Mutations in a minibinder against a sugar N-acetyltransferase

The target was dTDP-3-amino-3,6-dideoxy-alpha-D-galactopyranose 3-N-acetyltransferase.

Target sequence: MTLSISSDVSLGKNVKFSKFVNLYGCSIDDNTKIGAFVEIQKNAKVGKNCKISSHTFICEGVVVEDEVFIGHGVTFINDTYPRAAIAGRLQTDDDWTVEPTRIRKGASIGSGATILANVTIGENAIVGAGSVVTSDVPPNTIVAGNPARVLRQMGEGREEKGKRLSGSPAIPDVAPGERSP

Starting binder sequence: HRSPEQREEIIEQIIEINAQAEELNDNFDDDVEALDPDDPEDRKKLKELAESFIRQSERLLKKMKKALAQ

Predicted starting complex, target first:
Amino acid sequence: MTLSISSDVSLGKNVKFSKFVNLYGCSIDDNTKIGAFVEIQKNAKVGKNCKISSHTFICEGVVVEDEVFIGHGVTFINDTYPRAAIAGRLQTDDDWTVEPTRIRKGASIGSGATILANVTIGENAIVGAGSVVTSDVPPNTIVAGNPARVLRQMGEGREEKGKRLSGSPAIPDVAPGERSP
Amino acid sequence: HRSPEQREEIIEQIIEINAQAEELNDNFDDDVEALDPDDPEDRKKLKELAESFIRQSERLLKKMKKALAQ
């Protein structure tokens, strides 16, 4: 059996799975693709039109909004203070404090990244492959490295271009920095 | 500090490396989909596919480290 999808999983329309996935207690919305060897644990939520790439582990309670890309081998940490034992016994599921992590709409998480507990990755943010994200990433921001640092915040400097208070939202049909020679 | 041109080049590399990793994964998923999990030879092939995937992924992560070191 190449799929392990528990009966308590909520699936949207046109959700696609590669082989060897393990899903339980979670919800996955329309048109989302799940790569090989992905596990999605209880109370996790994955929105519409997402790609969850292979060998990625979506921990309990993680929220992935619509149009998110998560690269392969991404690790989510769901316990701020992990312990192997409590009161002389191995830690069990009941001993864990689940820290919510949220990946906002349109964000991209590069392959091999590590996302610490209680982190919000802002809308349309880009996390470079292999990064270690230790704190919130603002919207429209590119971060990379270990620990992840801001490389560029989209709209930075452009807010000074005389945008009107109620002006039209910028619709990026044209790459930033395009100009005549 | 980096020039605007250098910064833009590094950002393009980050985006490209993220995209290359996605393509690598899509190829891996296609290769895995073609396997028969009940065939012992295909289980051996799965190990080879996984090793190649890991090796290629490690190369992409090295490229990222180099890009960030510029």

Every structure and outcome here reflects a computed view of the interface, and none was measured in a laboratory.

The first candidate was Phe53Leu + Met64Gln, in the binder's second helix, where Phe53 lay against target His55 and His72, and Met64 against target Gly128 and Ala129. The pair was strongly disfavored by the calculation. No reliable binding arrangement emerged. Shrinking an aromatic side chain and making a nonpolar one polar probably removed useful packing, but the two effects could not be separated.

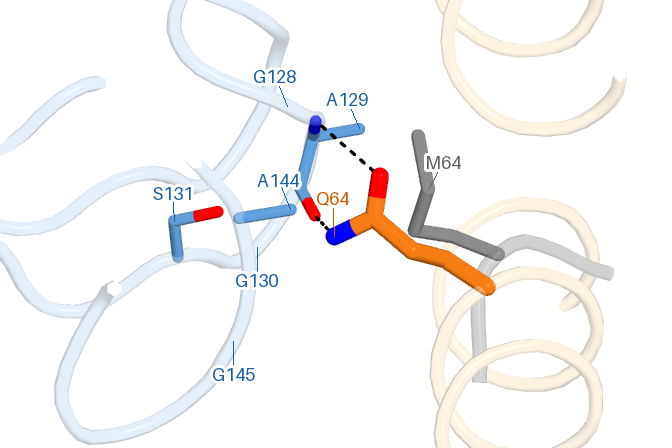
Met64Gln is shown near target Gly128 and Ala129, with the old side chain gray, the new one orange and target residues blue. Throughout, dashed lines are the polar contacts of just the one model drawn; a bond that most other predictions lack is treated as absent in the text.

Asp29Glu, also made in the starting design, lengthened a first-helix residue that hydrogen-bonded to target Ser54 and the backbone of target Ala36. Predicted affinity was much higher, and this became the working design. Glu29 kept a bond to Ser54, rested on target Gly35 and formed a salt bridge with target Lys51, while binder Glu22 gained a hydrogen bond to target Ser53. The extra methylene probably brought the carboxylate within reach of the lysine.

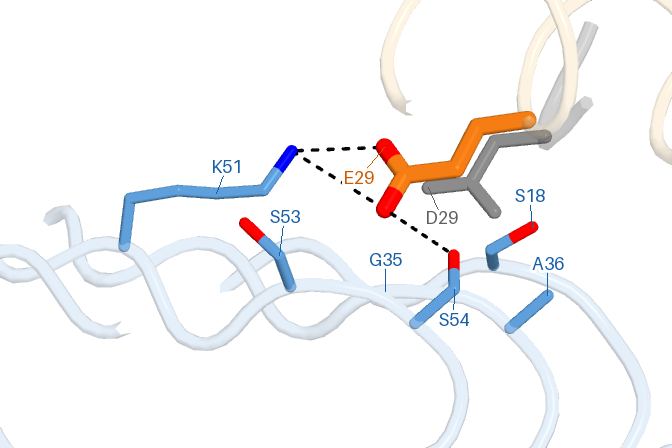
Asp29Glu is shown with target Gly35, Ala36, Lys51 and Ser54.

Glu29Phe put an aromatic ring in place of the acid that engaged target Gly35, Lys51 and Ser54. It was predicted to weaken binding greatly. The binder could not be placed with confidence, plausibly because phenylalanine offered neither the charge nor the hydrogen bonding that this polar patch favored.

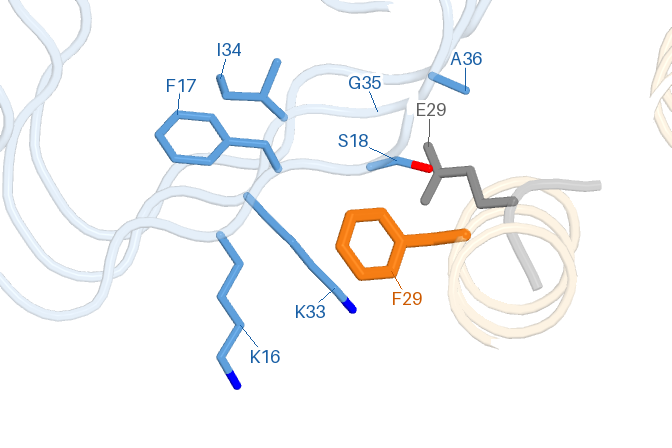
Glu29Phe is shown with target Ser18, Lys33 and Gly35.

Ile14Val + Glu33Asp shortened two first-helix residues: Ile14 touched target Ala144, and Glu33 hydrogen-bonded through its backbone to target Lys19. Predicted binding was stronger, and both mutations entered the working design. Val14 only grazed target Gly128, Ala144 and Leu151. Asp33 kept the existing bond, settled against target Ser18 and added hydrogen bonds to that serine and the Lys19 backbone. These bonds offered a likely explanation, although neither mutation was tested alone.

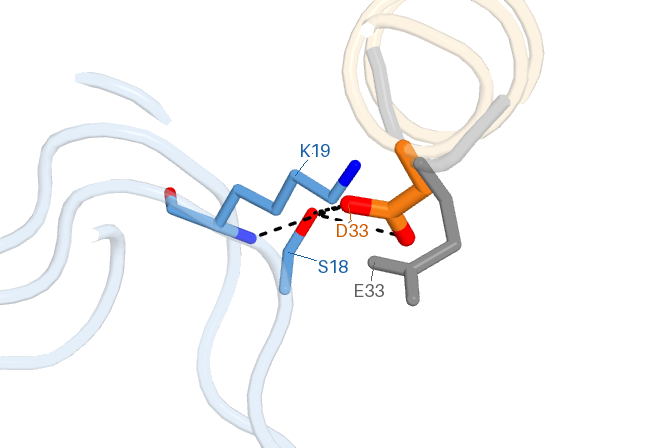
Glu33Asp is shown with target Ser18 and Lys19.

Glu29Leu + Asp33Glu altered both the binder's partner for target Lys51 and Ser54 and its partner for target Ser18 and Lys19. Predicted affinity was far lower. Leu29 made only packing contacts, with target Gly35 and Ala36, and Glu33 retained only its backbone bond to Lys19. Lost polar interactions at either position could have been responsible.

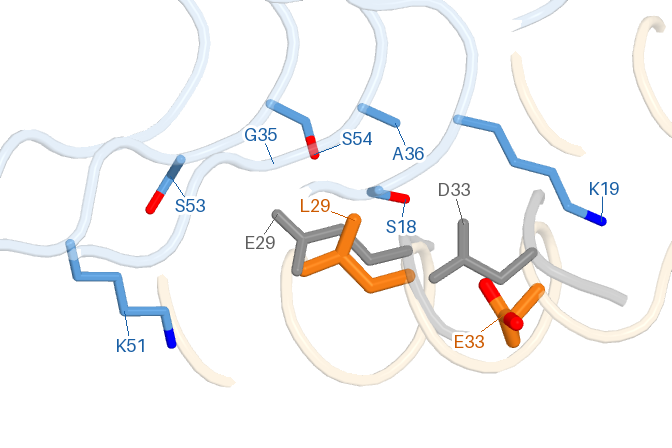
Glu29Leu + Asp33Glu is shown with target Ser18, Lys19, Lys51 and Ser54.

Ile11Ala trimmed a first-helix side chain that leaned on target Leu151 and Arg152. Predicted binding was essentially unchanged, and the working design kept isoleucine. Ala11 still touched Arg152, binder Ile15 gained contact with target Ile142, and binder Asp26 lost its salt bridge to target Lys51. Bulk at position 11 seemed dispensable, perhaps because neighboring packing compensated.

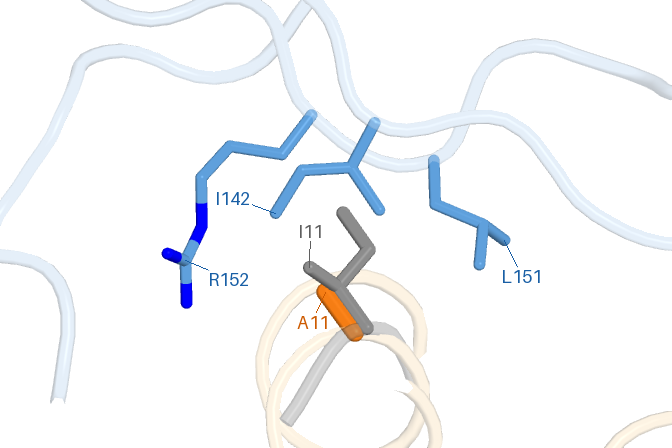
Ile11Ala is shown with target Ile142, Leu151 and Arg152, the old binder overlaid on the new pose.

Glu29Tyr substituted a phenol for the carboxylate held by target Lys51 and Ser54. The calculation disfavored it. Tyr29 lay against target Ser18, Lys33 and Gly35, and binder Asp33 lost its hydrogen bonds to Ser18 and the backbone of target Lys19. The new packing apparently did not repay the polar contacts surrendered at both binder positions.

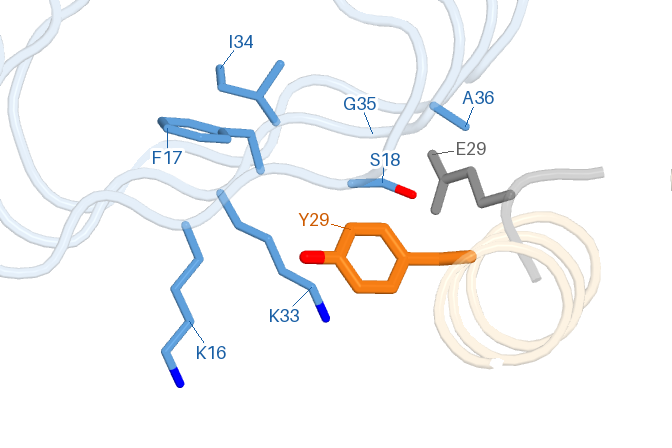
Glu29Tyr is shown with target Ser18, Lys33 and Gly35.

Pro37Ser changed the loop between the binder's helices, where proline met target Thr2 and Phe20. Predicted affinity stayed about level, and proline was retained. Ser37 merely brushed Thr2, suggesting that the ring's packing had contributed little.

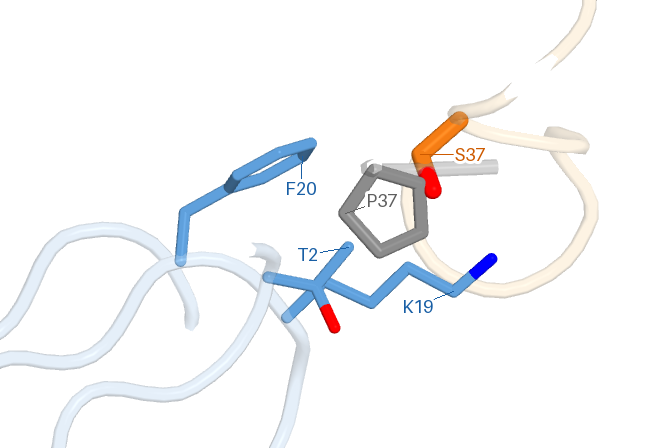
Pro37Ser is shown with target Thr2, Lys19 and Phe20.

Asn25His + Phe53Leu involved both binder helices. Asn25 contacted target Ser53 and His72 and hydrogen-bonded to the side chain and backbone of target Ser54, while Phe53 rested on target His55 and His72. Predicted binding was much weaker. His25 touched only His72, Leu53 had no persistent contact, and binder Glu29 lost its bonds to target Lys51 and Ser54. Disruption of this polar network was a plausible cause, but Phe53Leu had now appeared in two strongly disfavored pairs and might also have mattered.

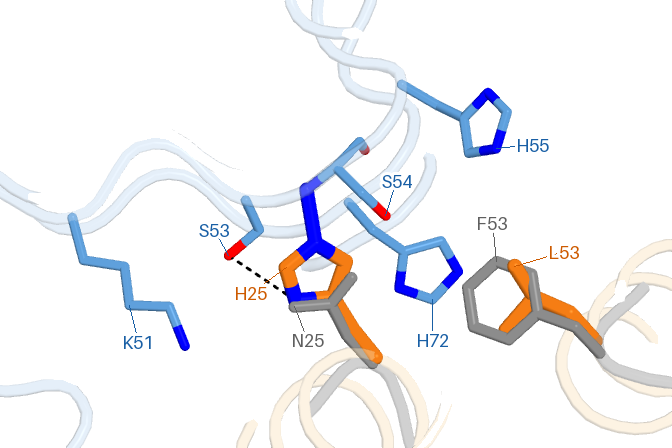
Asn25His + Phe53Leu is shown with target Ser54, His55 and His72, the old binder overlaid on the new pose.

Val32Met lengthened a first-helix residue that sat against target Phe20. The calculation showed no clear preference, so valine stayed. Met32 reached both Phe20 and target Phe37, and its backbone bonded to target Lys19. However, binder Leu46 lost contact with Phe37, and binder Asp26 and Asp33 gave up polar interactions, so gains and losses may have cancelled.

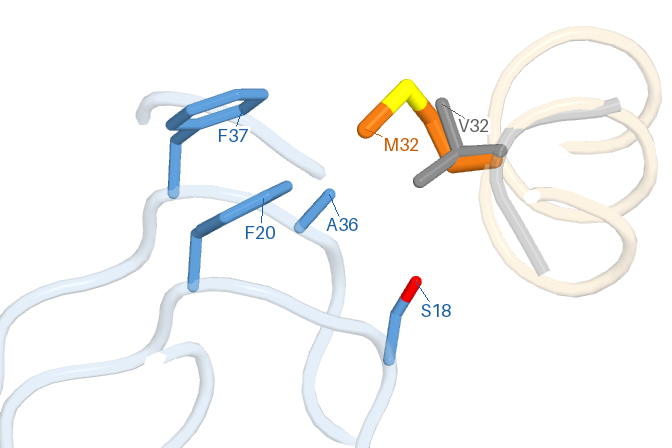
Val32Met is shown with target Phe20 and Phe37, the old binder overlaid on the new pose.

Ser57Tyr enlarged a second-helix residue in light contact with target His72. Predicted affinity was lower. Tyr57 pressed against target His72 and Ser111 and hydrogen-bonded to the target backbone at Ser111 and Gly112. Meanwhile, binder Phe53 lost contact with target His55, and binder Glu29 lost its hydrogen bond to target Ser54. Accommodating the ring may have disturbed more valuable interactions than it supplied.

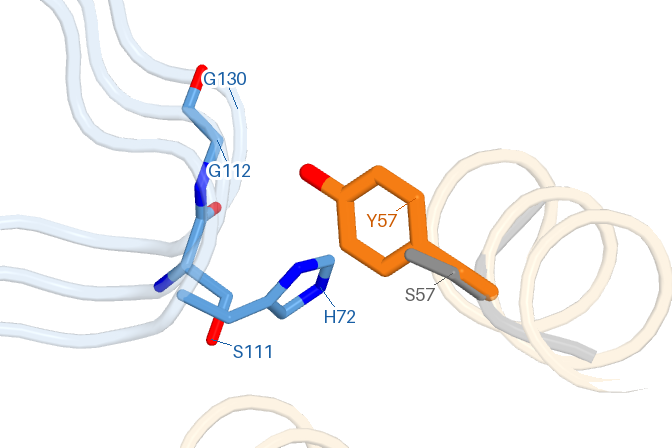
Ser57Tyr is shown with target His72, Ser111 and Gly112, the old binder overlaid on the new pose.

Glu29Leu, now on its own, replaced the binder's contact with target Gly35, Lys51 and Ser54. It was heavily disfavored by the calculation. Leu29 again lay on target Gly35 and Ala36, and binder Asp33 lost some of its contacts with target Ser18 and Lys19. Leucine alone thus sufficed for a large predicted loss. Taken together, the variants suggested that position 29 needed both a negative charge and glutamate's reach.

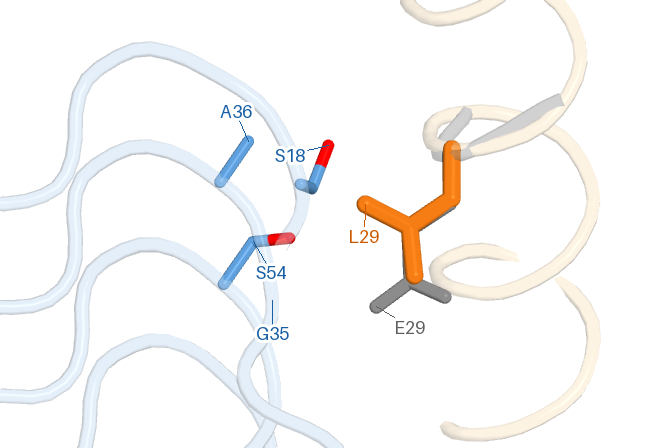
Glu29Leu is shown with target Gly35, Ala36 and Ser54, the old binder overlaid on the new pose.

Asp33Asn removed the charge from the binder residue bonded to target Ser18 and Lys19. Predicted binding hardly moved, and aspartate remained in the working design. Asn33 reproduced the same contacts, implying that length and hydrogen bonding mattered more here than charge.

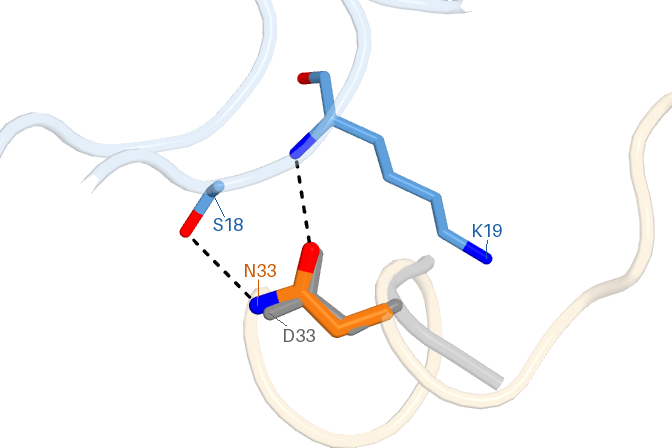
Asp33Asn is shown with target Ser18 and Lys19.

Ala21Leu added bulk where the first helix skimmed target His72 and Ser111. Predicted affinity was similar, and the mutation was not kept. Leu21 made fuller contact with both residues, so there seemed to be room for it, but little reward for covering these polar side chains with hydrocarbon.

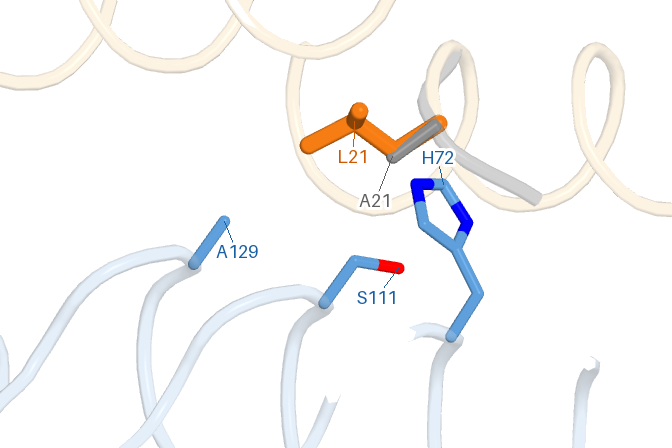
Ala21Leu is shown with target His72, Ser111 and Ala129.

Glu22Arg reversed the charge of a first-helix residue that formed a salt bridge with target Lys51, hydrogen-bonded to target Ser53 and lay on target Phe69. It was predicted to strengthen binding and joined the working design. Arg22 kept only the Phe69 contact, and binder Asp26 also lost its bridge to Lys51. Arginine can interact favorably with aromatic rings, but the contacts did not explain the gain.

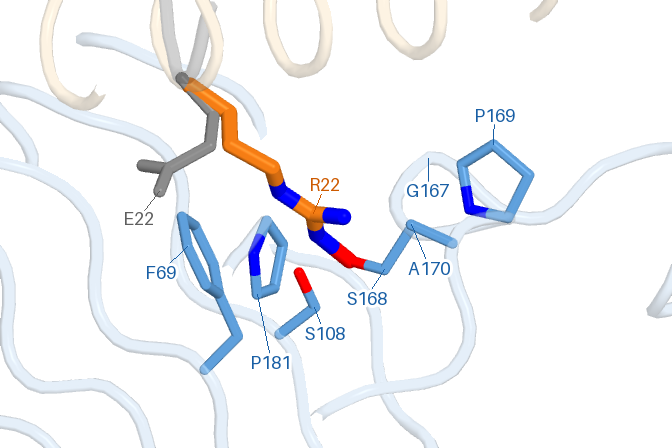
Glu22Arg is shown with target Phe69 and Ser108, the old binder overlaid on the new pose.

The best design overall carried Ile14Val + Glu22Arg + Asp29Glu + Glu33Asp. Its interface was modelled with confidence, and its predicted binding was far stronger than that of the starting design.

Final binder sequence: HRSPEQREEIIEQVIEINAQARELNDNFEDDVDALDPDDPEDRKKLKELAESFIRQSERLLKKMKKALAQ

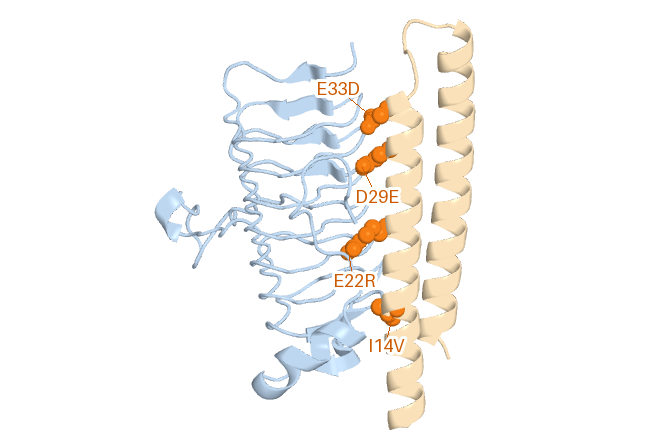
The whole final complex is shown with the target pale blue, the binder pale orange and the side chains that differ from the start as orange spheres.

Against this target, the predictions favored polar side chains of closely matched length along the binder's first helix. Glutamate at 29, reaching target Lys51 and Ser54, had the clearest support. Beside it, binder Asn25 bonded to target Ser53 and Ser54, and a short hydrogen-bonding residue at 33, aspartate or asparagine, suited target Ser18 and Lys19. Arginine was preferred to glutamate at 22, next to target Phe69. Nonpolar packing surrounded these contacts, though its parts were not tested singly: binder Phe28 and Leu46 on target Phe37, binder Phe53 on target His55 and His72, and binder Leu61, Met64 and Leu68 over target Gly128, Ala129 and Ala144. Binder positions 11, 21, 32 and 37 tolerated the substitutions tried, without benefit. The predictions argued against leucine or aromatic residues at 29, tyrosine at 57, and Phe53Leu combined with either Asn25His or Met64Gln. Added contacts were not favored when they cost the hydrogen bonding to target Ser54.